Scientist: How does the starting minibinder sit on its target, an EthD family reductase from Cellvibrionales?

The target sequence is MYCMSVEYLREEGSRFDHDYYRDTHLPLCRRLLDGRGLVGTVLRLDAGKAPGRHDLFWASVDIVFESEEQLKAALAEVGGEINADVPNYTDIRPRVSFAEISVALD

The starting design is SEEQEELDSEAFALILQAFGALYTAEKADEASGKNDKAEQRKLRRLKKKLKRILDDLFDGGDYRELIKQVEEIIEADQ

Colleague: On the binder's first helix, Ser9 hydrogen-bonds to the backbone of target Val96, and Phe12 rests against strand residues Val96 and Phe98. Further along, binder Leu16, Phe19 and Tyr23 meet a helical stretch of the target. On the second helix, Phe58 lies among several target side chains, and Asp55 forms a salt bridge with target Lys72. All structures and outcomes here come from computation, not measurement.

Scientist: Binder Phe19 contacts target Ala76, while Gly20 grazes target Gly80, Asn83 and Ala84. Would F19T/G20P be a stronger or weaker candidate?

Colleague: Far weaker, by prediction, with no reliable bound arrangement. Proline probably disrupts the first helix, though losing the ring may also matter.

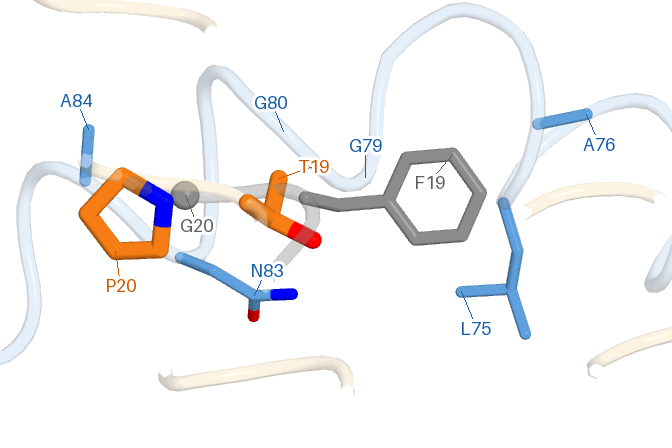
F19T/G20P near target Ala76, Gly80 and Asn83, with old side chains gray, new ones orange and target residues blue. Throughout, dashed lines are the polar contacts of just the one model drawn; the text follows the consensus of the predictions, so the two can differ.

Scientist: Binder Leu16 touches target Leu75; binder Phe58 touches Glu68, Leu71, Lys72, Leu75 and Phe98. Can L16F/F58V out-bind the start?

Colleague: No, it is predicted to fall far short. Phe16 adds target Met4, Asn83 and Val96, but Val58 keeps only Lys72. Valine is probably too small for that hydrophobic patch.

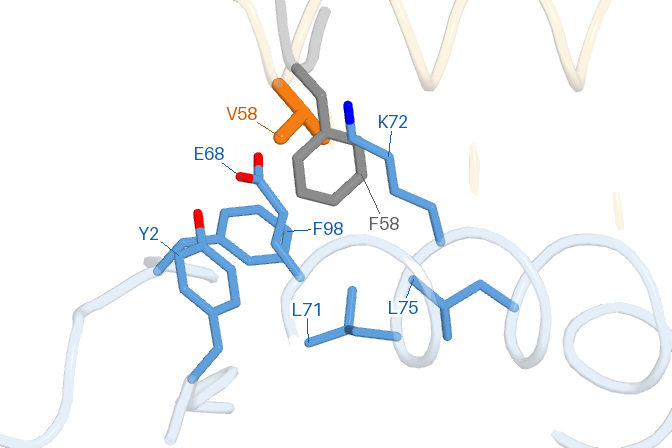
F58V with target Leu71, Lys72, Leu75 and Phe98.

Scientist: S9V/L16N replaces the serine bonded to target Val96 and the leucine against target Leu75. Does it improve or spoil binding?

Colleague: It tends to spoil predicted binding. Asn16 meets target Asn83, while Val9 only brushes Pro94 and Val96. Either the lost hydrogen bond or the lost hydrophobic contact could be responsible.

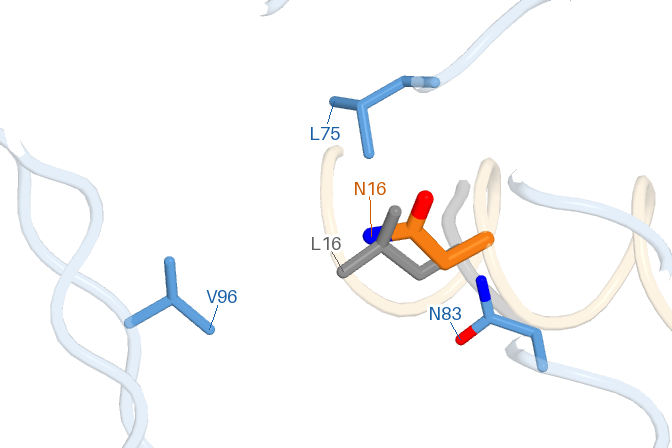
L16N with target Leu75, Asn83 and Val96.

Scientist: Would L16F alone, beside target Leu75, be stronger or weaker?

Colleague: Stronger, the predictions suggest, so it becomes the current lead. The ring keeps Leu75 and reaches target Met4, Asn83 and Val96, plausibly filling space between helix and strands.

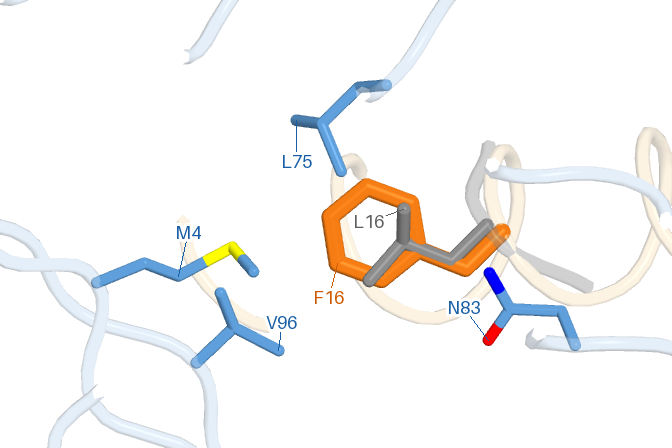
L16F with target Met4, Leu75, Asn83 and Val96.

Scientist: Binder Glu2, at the first helix's tip, has no lasting target contact. Can E2A out-bind the current lead?

Colleague: No, it is a predicted tie and is not kept. Ala2 also stays clear of the target. A salt bridge appears between binder Lys51 and target Glu77, without evident benefit.

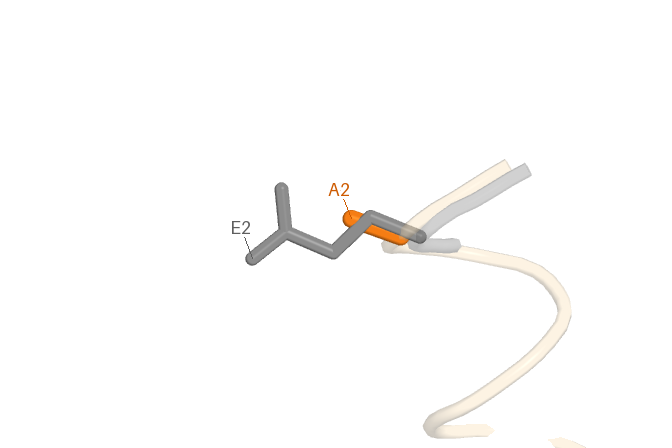
E2A, with no target residue close enough to draw.

Scientist: Does F12Y, where the binder lies against target Val96 and Phe98, help or hurt?

Colleague: It hurts modelled binding. Tyrosine keeps both contacts, but binder Leu54 loses target Ala76, and binder Phe58 loses Leu75. The added hydroxyl may suit these nonpolar surroundings poorly and nudge the second helix.

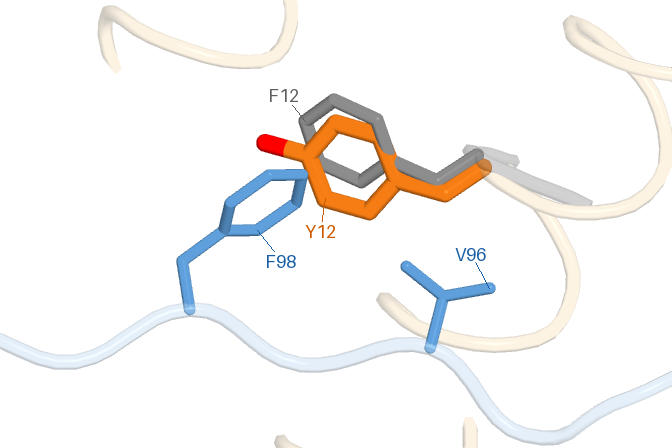
F12Y with target Val96 and Phe98.

Scientist: Binder Leu14 touches Arg93 in a target loop, and Tyr23 covers target Gly80, Glu81 and Ala84. Is L14M/Y23H stronger or weaker?

Colleague: Weaker, by prediction. Both replacements keep the same partners, so the contacts do not explain the drop.

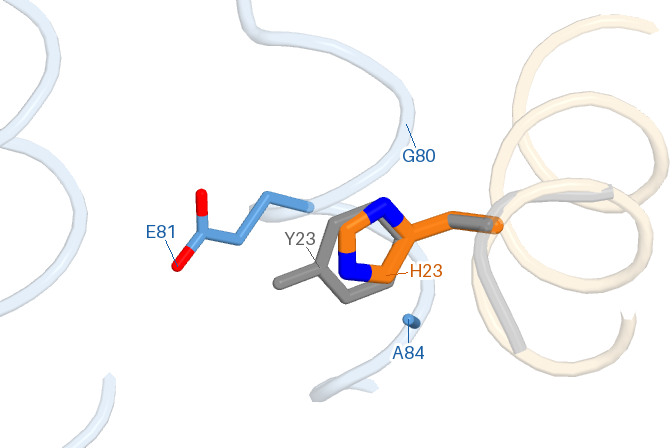
Y23H with target Gly80, Glu81 and Ala84.

Scientist: Asn35 sits in a binder loop without a regular target partner. Can N35D beat the current lead?

Colleague: No, computed binding is about equal. Aspartate finds no partner either, so its charge probably matters little there.

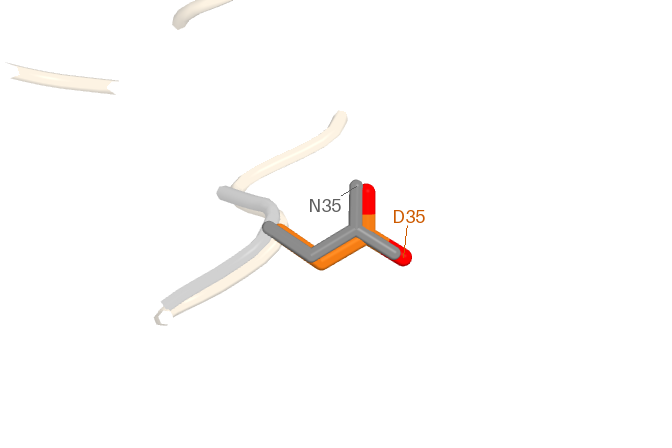
N35D, with no target residue within drawing range.

Scientist: Binder Ser9 bonds to target Val96, and second-helix Asp59 skims target Lys72. Does S9V/D59E improve or spoil binding?

Colleague: It is predicted to spoil it badly. Val9 leans on target Arg95, Glu59 has no steady partner, and binder Ala13, Leu54 and Phe58 lose contacts, though Phe19 regains target Ala76. Both S9V variants suffer, suggesting that serine's hydroxyl anchors the helix to the strand, but neither isolates it.

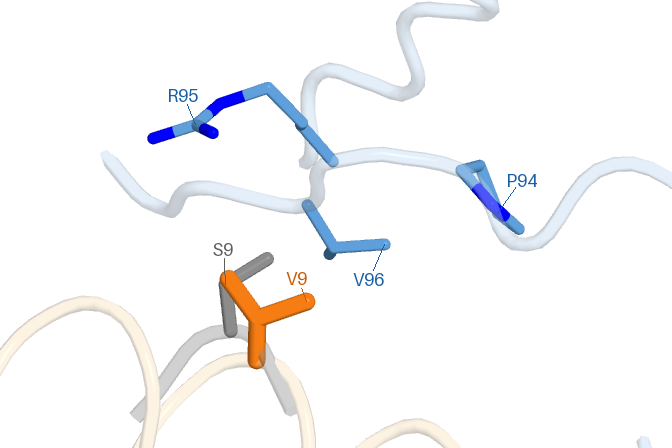
S9V with target Pro94, Arg95 and Val96.

Scientist: In the current lead, Phe19 only brushes target Ala76, Gly79 and Gly80, while Tyr23 covers Gly80, Glu81 and Ala84. Would F19T/Y23Q be stronger or weaker?

Colleague: Far weaker, the predictions say, and its placement is uncertain. Glycines and alanines make this target surface shallow, and broad rings probably cover it better than these polar replacements.

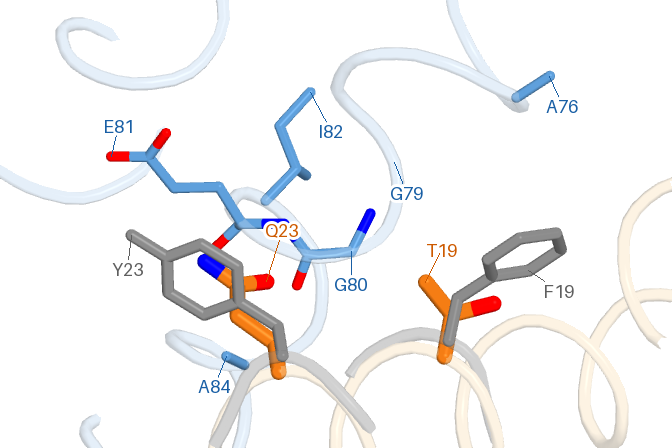
F19T/Y23Q laid onto the earlier design's pose, near target Ala76, Gly80, Glu81 and Ala84.

Scientist: On the second helix, Lys51 touches target Ala76, and Phe58 meets target Leu71, Lys72, Leu75 and Phe98. Can K51V/F58Q out-bind the current lead?

Colleague: No, its predicted binding falls far short. Val51 hardly reaches Ala76, which binder Leu54 also loses. Gln58 retains only Lys72, adding a hydrogen bond that seems a poor exchange for burying a ring.

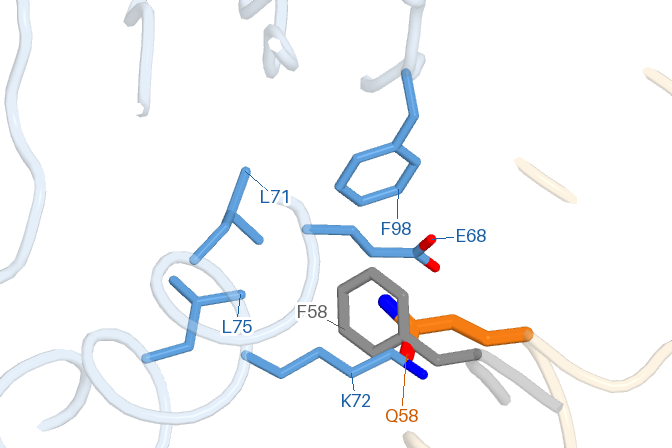
F58Q with target Leu71, Lys72, Leu75 and Phe98.

Scientist: F19A/G20Y changes two binder residues lightly touching the target around Gly80. Does it help or hurt?

Colleague: It greatly hurts expected binding, leaving no dependable pose. Tyrosine may crowd the target where glycine allows a close approach, but Phe19's ring is lost too.

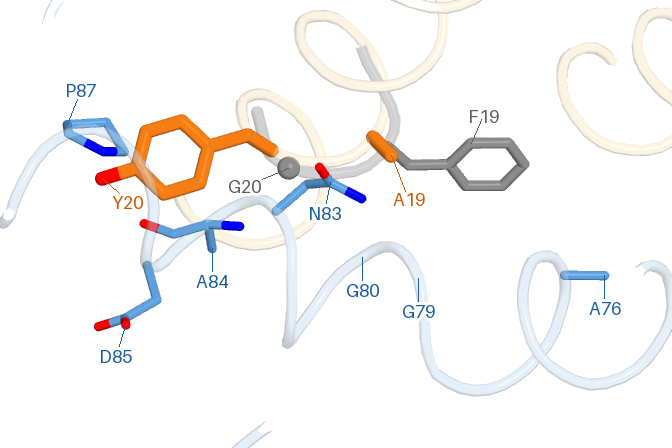
F19A/G20Y laid onto the earlier design's pose, near target Ala76, Gly80, Asn83 and Ala84.

Scientist: First-helix Asp8 has no stable target contact, while Phe16 meets target Met4, Leu75, Asn83 and Val96. Is D8K/F16L stronger or weaker?

Colleague: Stronger, by prediction, making it the current lead. Lys8 lies against target Phe98, while Leu16 keeps only Asn83. Binder Phe12 gains target Met4 and Leu75, although the second helix loses some contacts. This design is simply the start plus D8K, so lysine earns the gain over the start, perhaps by laying its long hydrocarbon stem on the ring.

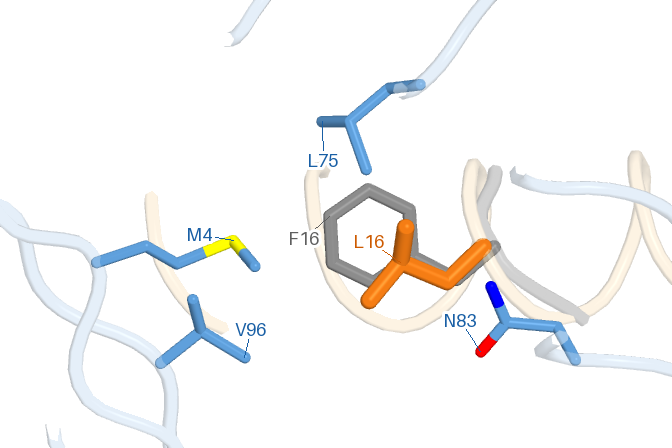
F16L with target Met4, Leu75, Asn83 and Val96.

Scientist: Binder Leu16 now touches target Asn83, and third-helix Ile74 is off the interface. Can L16N/I74M out-bind the current lead?

Colleague: No, it ties in the predictions and is set aside. Asn16 keeps Asn83, and Met74 stays uninvolved. Position 16 seems tolerant here, casting more suspicion on S9V in the earlier pairing.

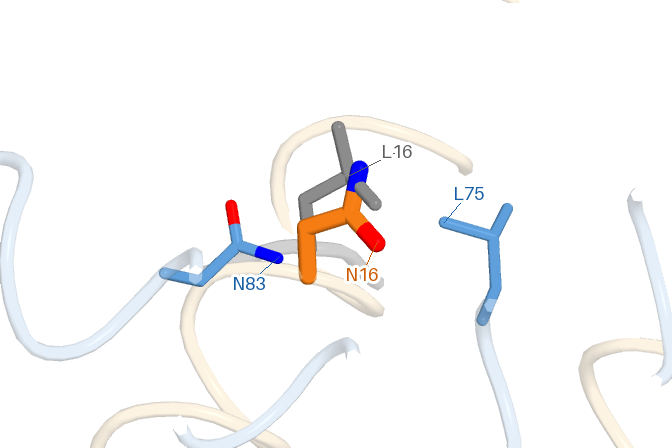
L16N with target Leu75 and Asn83.

Scientist: Binder Glu2 has no target partner, and second-helix Leu57 just grazes target Phe98. Does E2A/L57A improve or spoil binding?

Colleague: It tends to improve predicted binding and becomes the current lead. Neither alanine holds a target contact. However, binder Glu6 gains a salt bridge with target Arg95, and binder Leu54 and Phe58 regain Ala76 and Leu75, while Phe12 and Leu16 shed some contacts. E2A alone ties in an earlier background, so L57A is the likelier contributor, perhaps letting the second helix settle closer.

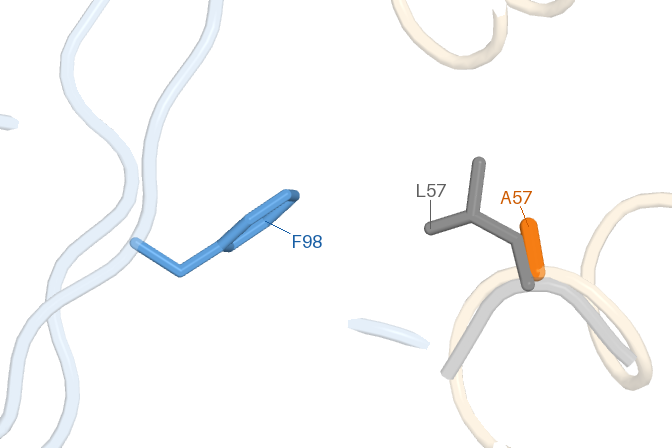
L57A with target Phe98.

Scientist: First-helix Leu22 makes no steady target contact, while Tyr23 covers target Gly80, Glu81 and Ala84. Would L22I/Y23H be stronger or weaker?

Colleague: Neither; it is predicted to be equivalent, so the current lead stays. Ile22 remains unengaged, and histidine's ring covers the same patch. That hints at L14M behind the earlier L14M/Y23H drop, although the backgrounds differ.

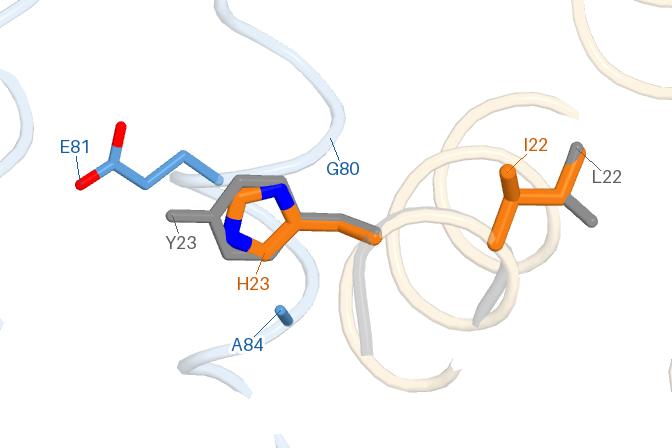
L22I/Y23H with target Gly80, Glu81 and Ala84.

Scientist: Which design is best overall?

Colleague: The one carrying E2A/D8K/L57A, which has a confidently modelled interface and is predicted to bind far better than the start.

Its sequence is SAEQEELKSEAFALILQAFGALYTAEKADEASGKNDKAEQRKLRRLKKKLKRILDDAFDGGDYRELIKQVEEIIEADQ

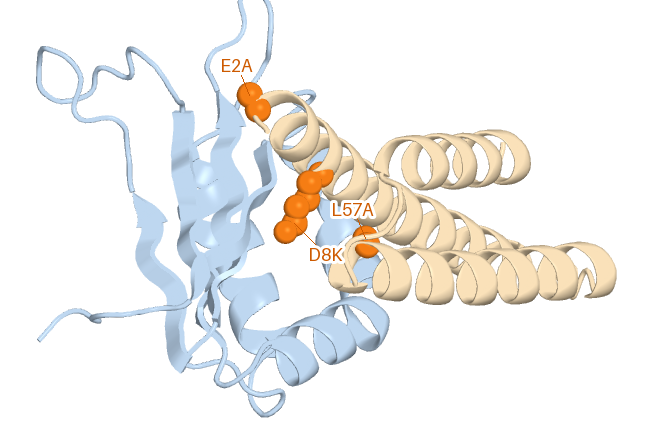
The whole final complex, with the target pale blue, the binder pale orange and the E2A/D8K/L57A side chains as orange spheres.

Scientist: What does this target want from a binder?

Colleague: Along the target's strands, the predictions favor binder Lys8 against Phe98, a serine at 9 to bond with Val96's backbone, and phenylalanine rather than tyrosine at 12. On the helical side, they favor a large hydrophobic ring at binder position 58, and rings at 19 and 23 around a tiny Gly20. The evidence for 9, 19, 20, 23 and 58 comes only from paired substitutions. In the final model, binder Glu6, Glu10 and Asp55 also pair with target Arg95, Arg93 and Lys72, respectively.

Binder position 16 is more permissive: phenylalanine helps the starting design, but leucine serves in the best one. Alanine appears to suit 57. The predictions argue against proline or bulk at 20, valine at 9, and trading the rings at 19 or 58 for small or polar side chains.